# Refining a minibinder against Na(+)-translocating NADH-quinone reductase subunit B

Target sequence: MTIKELKKTFKQSQIPVQLLSQEGDIYLCQVDGKHLLRNNDASPAIFHSIGEAKETLGHHIAPHLQLVYSEAYDEMFHPEDKNQ

Starting binder: PSKEEIIRIIRELYELLIKIIKEGGLSDELLNNQKRKFREFMAKAKSLSEEKLRRALERYQQTVRQIAVLAKDNLEERLN

Computed backbone of the complex, before any changes:
């Protein structure tokens, strides 16, 4: 599913959009629990911050992003002490 | 499991993850990021507590599961 297709589909139906943290440095996006989000050239979409993902997806989708495996989530459930 | 056993399992999960990313065609940037993170992990693995190693193991297990779903979707799209 491309970003263009997601924006079109989201206008018609609010589907789950999950932002998957890869160790806090890279984010992948999973749509409807199964589809890799792609750039409009069909390459995998990769974001380097939550802010970049929100800017790219736009203000209609951005408030509905679900964060998975964020550093904040990991600290809430399995805290990691950076000052060890 | 012992700390050494946990580290060995993480290495096996990392090798599987790399294979999944490559065969799934997910990107060289994701691949290189995972290689860098694993190198950083291995550099300090012996100094980590057992609890931190178990958390790292859980993160690698979850990452493999998530990336496998996305790699399968990407391969299906490329074949169609």

The target is subunit B of the Na(+)-translocating NADH-quinone reductase from Gammaproteobacteria, possibly just one domain of it. The binder has 80 residues. Its helix 2 lies against target Q22, E23, D25, I26, I46 and H48. Its helix 3 crosses target strand residues L20, L28, Q30, H35, L36 and R38, and forms a salt bridge with target D74.

All structures and binding outcomes here are computed estimates, and none has been measured. Each round mutates the best design so far, called the reference. Residues belong to the binder unless marked as the target's.

## Round 1

Binding is evaluated for L to M at position 30, which is predicted to hurt greatly. L30, on helix 2, rests against target Q22, whereas the mutant cannot be placed reliably. A branched leucine may fit here better than a longer, flexible methionine. L30 stays.

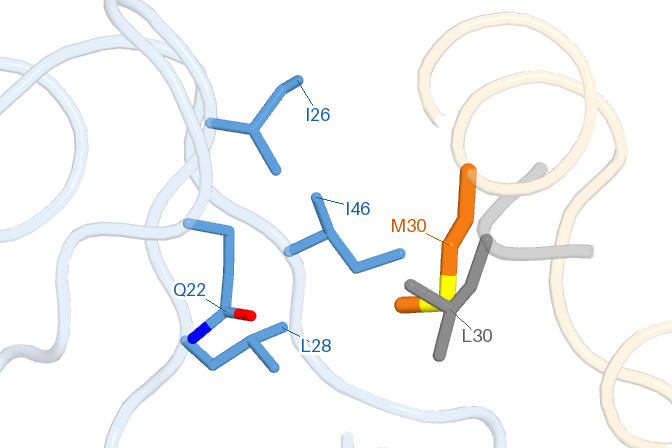
L to M at position 30 near target Q22 and I26, with the old side chain gray, the new one orange and target residues blue. Dashes in these pictures mark polar contacts in a single prediction; the discussion ignores those that don't recur across predictions.

## Round 2

With S to W at position 27 and E to G at position 58, interaction is expected to be strongly disfavoured. Loop residue S27 grazes target I46, E58 has no lasting contact, and the mutant has no dependable binding mode. Tryptophan could crowd the loop, or glycine could destabilize helix 3. Neither is kept.

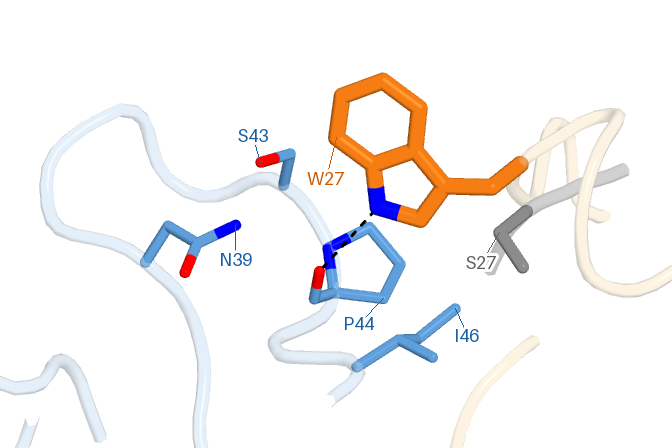
S to W at position 27, near target P44 and I46.

## Round 3

The variant with A to I at position 56 is predicted to engage the target more strongly than the reference. Neither side chain at this helix 3 position steadily touches the target, although K44 now meets target F77. The benefit may be indirect, perhaps through packing between the binder's helices. This becomes the reference.

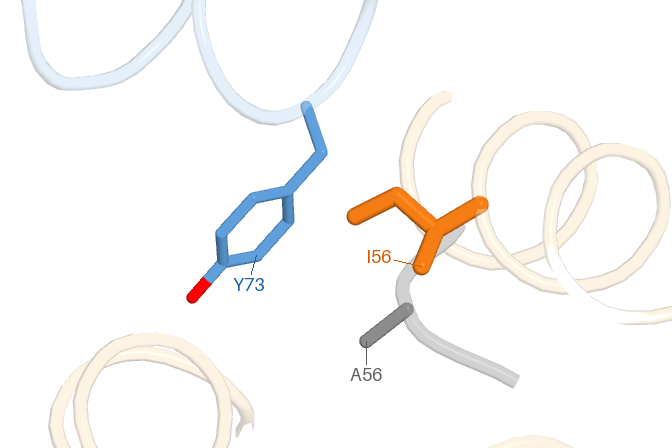
A to I at position 56, near target Y73.

## Round 4

N to Q at position 33 neither helps nor hurts computed binding. From helix 2, both amides hydrogen-bond to the backbone of target Q22 and lean on target I26, so the extra length seems tolerated. New packing by S27, L30 and I56 brings no clear advantage, and N33 stays.

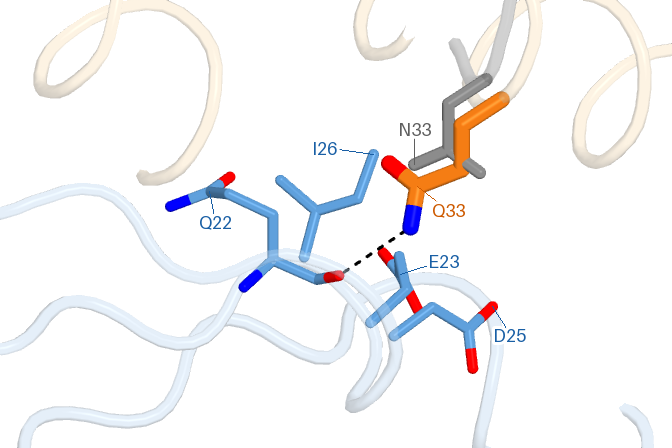
N to Q at position 33, near target Q22 and I26.

## Round 5

With Y to H at position 14 and R to K at position 59, interaction is expected to be favoured. R59 lies against target S70 and E71, while K59 sits on target A72 and E75 and forms a salt bridge with the latter. H14, on helix 1, only brushes target Y73, where Y14 has no steady contact.

N33 gains a hydrogen bond to the backbone of target E23, and Y60 gains one to target Y73, while salt bridges to target D25 disappear. The new charge pair plausibly helps, but the mutations are not tested separately. Both enter the reference.

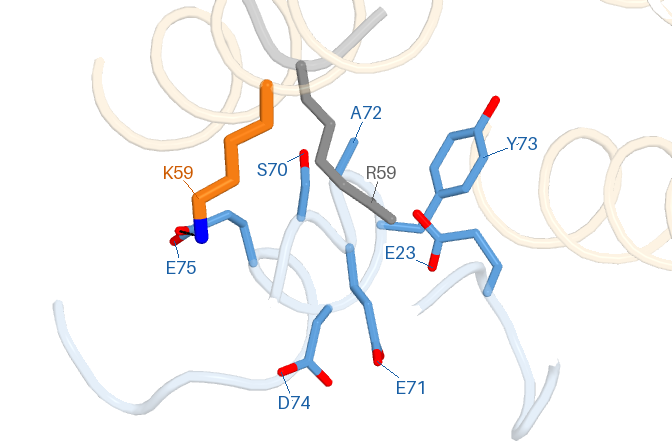
R to K at position 59, near target S70, E71, A72 and E75.

## Round 6

The variant with I to M at position 56 and V to R at position 69 is predicted to bind far less strongly than the reference. I56 now nestles against target A72 and E75, and V69 against target K34, but the mutant's placement is uncertain. Methionine may fit poorly, or arginine may repel that lysine. Both are dropped.

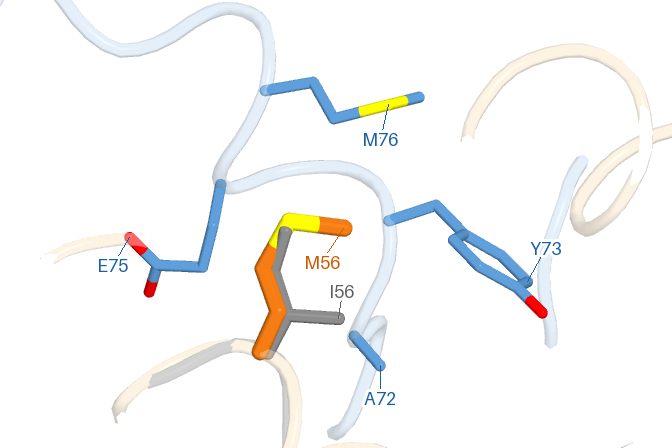
I to M at position 56, laid onto the earlier design's pose near target A72 and E75.

## Round 7

Binding is evaluated for N to R at position 33, which makes little predicted difference. Arginine preserves the bond to the backbone of target E23 and the contact with target I26, and adds a salt bridge to target D25. The cost of ordering and desolvating a long, charged side chain may offset that addition. N33 stays.

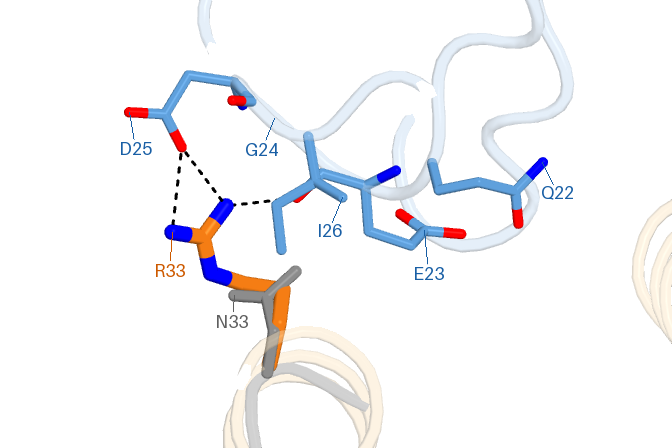
N to R at position 33, near target E23, D25 and I26.

## Round 8

With F to L at position 38, interaction is expected to be disfavoured. F38, on helix 2, presses against target Y73, which leucine does not steadily reach. F41 also loses that tyrosine, and N33 and K52 lose their hydrogen bonds to the target backbone. The smaller side chain may unsettle the wider interface. F38 stays.

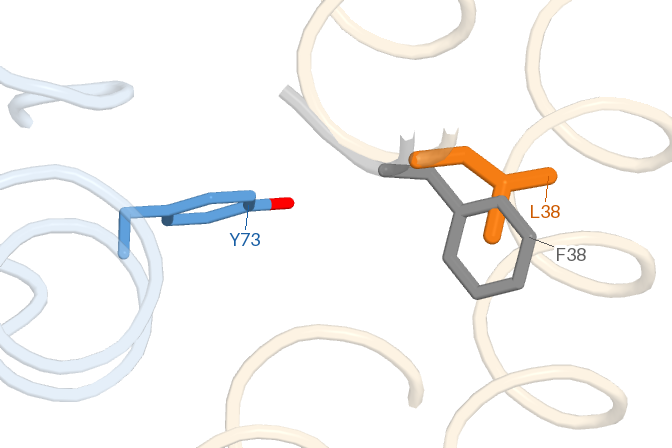
F to L at position 38, near target Y73.

## Round 9

The variant with F to M at position 38 is predicted to bind about as strongly as the reference, which stands. Positions 38 and 41 again lose target Y73, so that loss alone cannot explain round 8. Methionine may be tolerated because the N33 and K52 bonds survive, and K37 adds one to the backbone of target Q22.

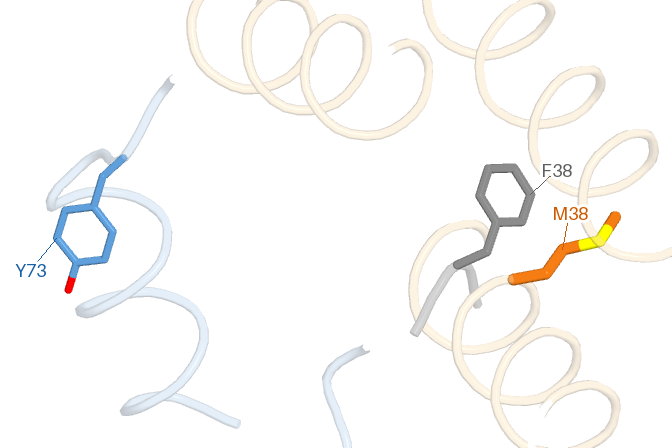
F to M at position 38, near target Y73.

## Round 10

Combining E to Y at position 29 with D to N at position 73 hurts computed binding. On helix 2, tyrosine gives up E29's hydrogen bond to target H48. On helix 3, D73 bonds to target H35 and the backbone of target L36, whereas N73 shifts to target K34. Each mutation removes an acid from a histidine partner, and either could be responsible. Both acids stay.

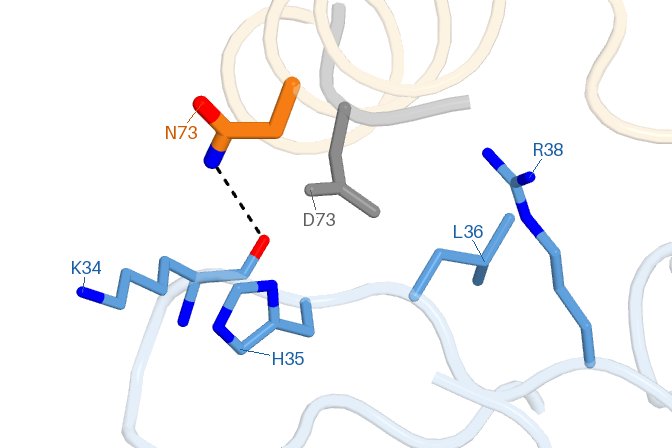
D to N at position 73, near target K34, H35 and L36.

## Round 11

With E to K at position 50, interaction is expected to be essentially unaffected. Neither residue at this helix 3 position holds a target contact, which probably explains why reversing the charge matters so little. E50 stays.

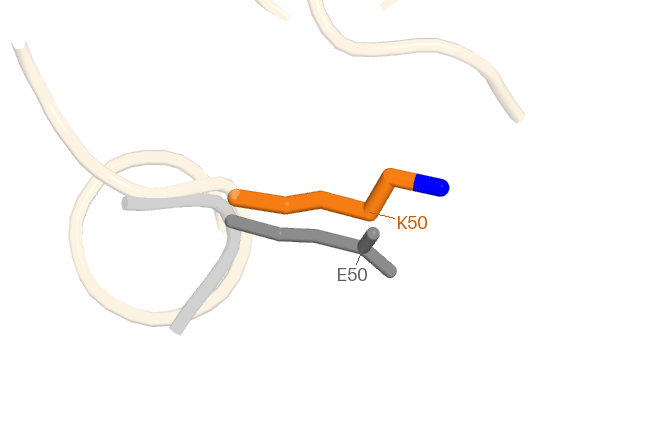
E to K at position 50, with no target residue close enough to draw.

## Round 12

The variant with K to F at position 37 is predicted to engage the target less strongly than the reference. From helix 2, phenylalanine keeps lysine's contacts with target E23 and Y73 and adds target A72 and M76. However, F41, L48 and I56 lose target Y73, M76 and A72, respectively. The ring seems to displace existing packing, and K37 stays.

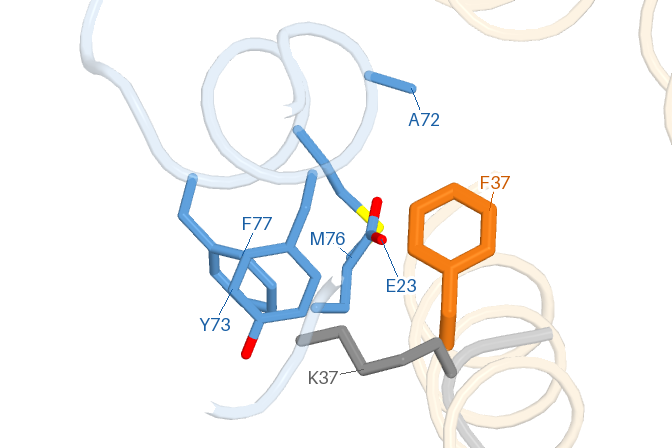
K to F at position 37, near target E23, A72, Y73 and M76.

## Round 13

Pairing K to Y at position 52 with V to Q at position 69 greatly hurts predicted binding. Along helix 3, position 52 trades a hydrogen bond to the backbone of target H78 for contact with target E75, which R55 and I56 lose. Position 69 trades packing against target K34 for a bond to the backbone of target G33. Either exchange could be costly, and neither is kept.

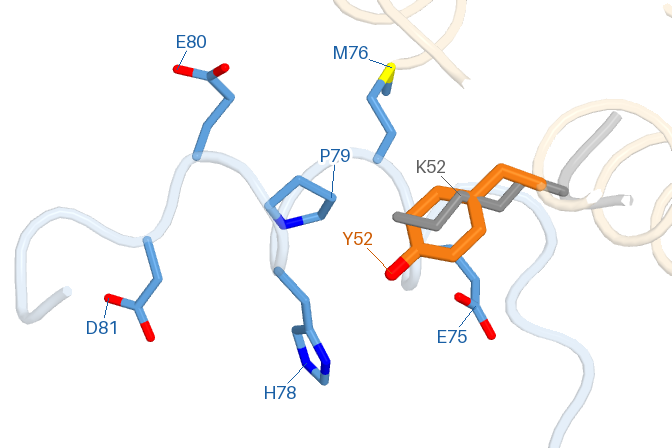
K to Y at position 52, near target E75, H78 and E80.

## Round 14

With S to K at position 49, V to D at position 69 and L to I at position 70, interaction is expected to be disfavoured. Loop position 49 has no steady contact either way, and D69 loses target K34. L70 spans target L28, Q30 and L36, but I70 reaches only the last, suggesting that shape matters on these strands. The effects cannot be separated, and the reference stands.

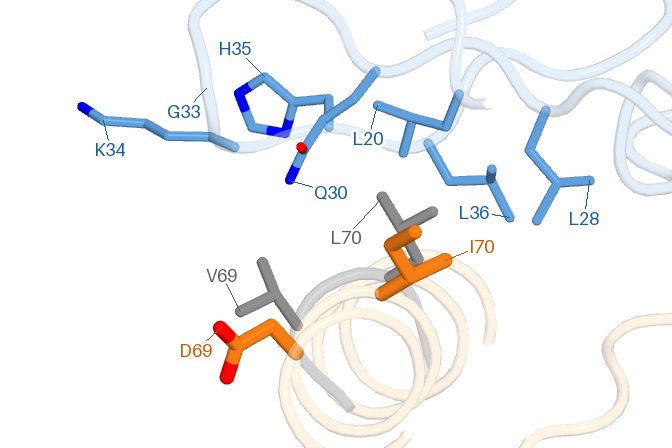
L to I at position 70 and V to D at position 69, near target L28, Q30, K34 and L36.

## Round 15

The variant with E to Q at position 40 and Y to L at position 60 is predicted to bind more strongly than the reference. Position 40, on helix 2, skims target M76 either way. On helix 3, leucine loses Y60's hydrogen bond to target Y73 and most of its packing against target A72 and Y73.

Meanwhile N33 moves from target I26 onto target E23 and G24, and Q34 meets target E23. These contacts do not clearly explain the gain. Both mutations are carried forward.

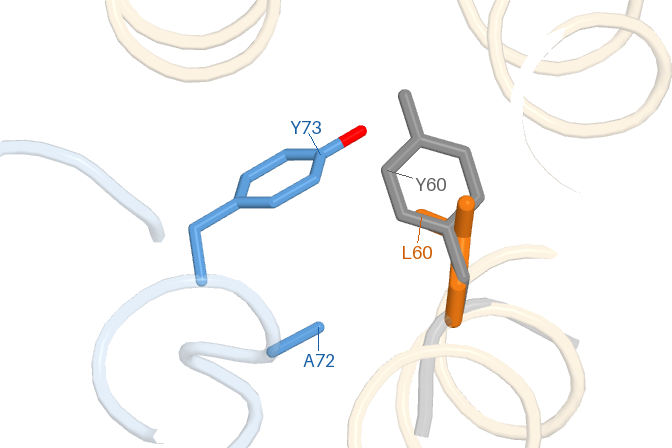
Y to L at position 60, near target A72 and Y73.

## Round 16

Binding is evaluated for S to P at position 27, K to R at position 44 and T to N at position 63, which together are predicted to help. Proline keeps target I46, adds target P44 and may stiffen its loop. R44, on helix 2, settles against target F77, which lysine only grazes. On helix 3, N63 replaces threonine's bond to the backbone of target S70 with one to target Q22, while still touching that serine. Any could contribute, and all enter the reference.

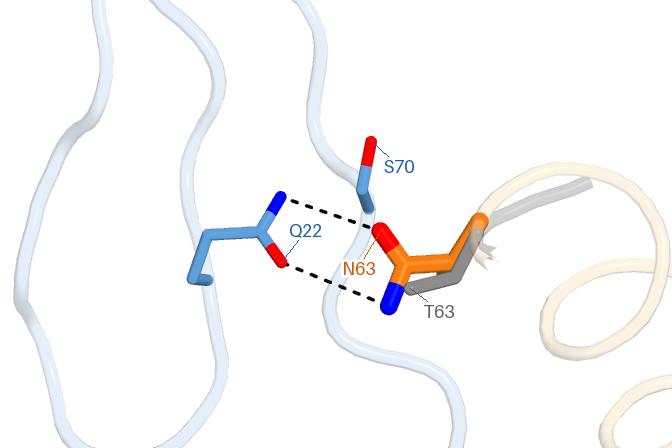
T to N at position 63, near target Q22 and S70.

## Round 17

With R to L at position 36, K to R at position 37 and F to I at position 41, interaction is expected to be disfavoured. On helix 2, position 36 loses a glancing contact with target G24. R37 adds target F77 and a salt bridge to target E23, and I41 retains target Y73 and M76. The contacts leave the decline unexplained, and none of these mutations is kept.

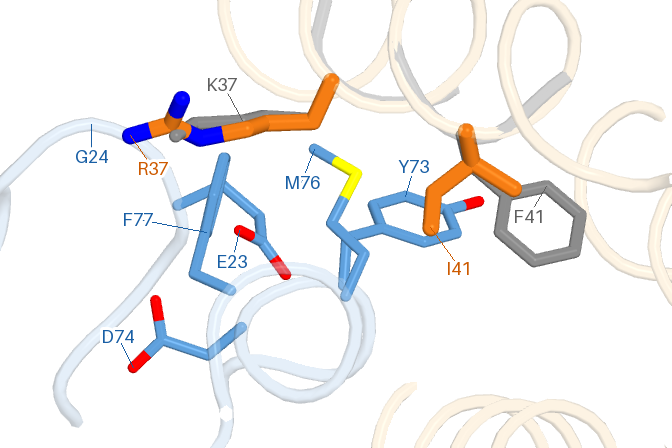
K to R at position 37 and F to I at position 41, near target E23, Y73, M76 and F77.

## The resulting design

The best design comes from round 16 and is predicted to bind far better than the start. It carries H14, P27, Q40, R44, I56, K59, L60 and N63.

Final sequence: PSKEEIIRIIRELHELLIKIIKEGGLPDELLNNQKRKFRQFMARAKSLSEEKLRRILEKLQQNVRQIAVLAKDNLEERLN

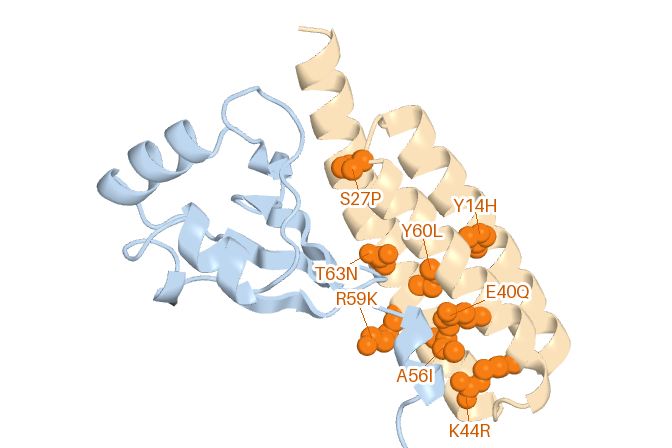
The final complex, with the target pale blue, the binder pale orange and side chains that differ from the start as orange spheres.

## What this target wants from a binder

At the target's helix, the predictions favor hydrophobic F38, F41, L48 and I56 around target A72, Y73 and M76. Basic side chains border this patch: K59 pairs with target E75, K52 with target E80, and R44 lies on target F77. Only I56 shows its predicted benefit in isolation.

Around target Q22 to I26, they favor leucine at 30, lysine at 37 and hydrogen-bonding side chains at 33 and 63, with proline at 27 against nearby target P44 and I46. On the strands, they favor aliphatic V69 and L70. Acidic E29 and D73 suit target H48 and H35, respectively.

The predictions argue against methionine at 30, phenylalanine at 37 and leucine at 38. Less certainly, because other mutations accompany them, they discourage replacing V69, L70, K52 or the histidine-facing acids, and introducing tryptophan at 27 or glycine at 58. An added contact or salt bridge does not by itself ensure better predicted binding, especially when neighbouring residues lose theirs.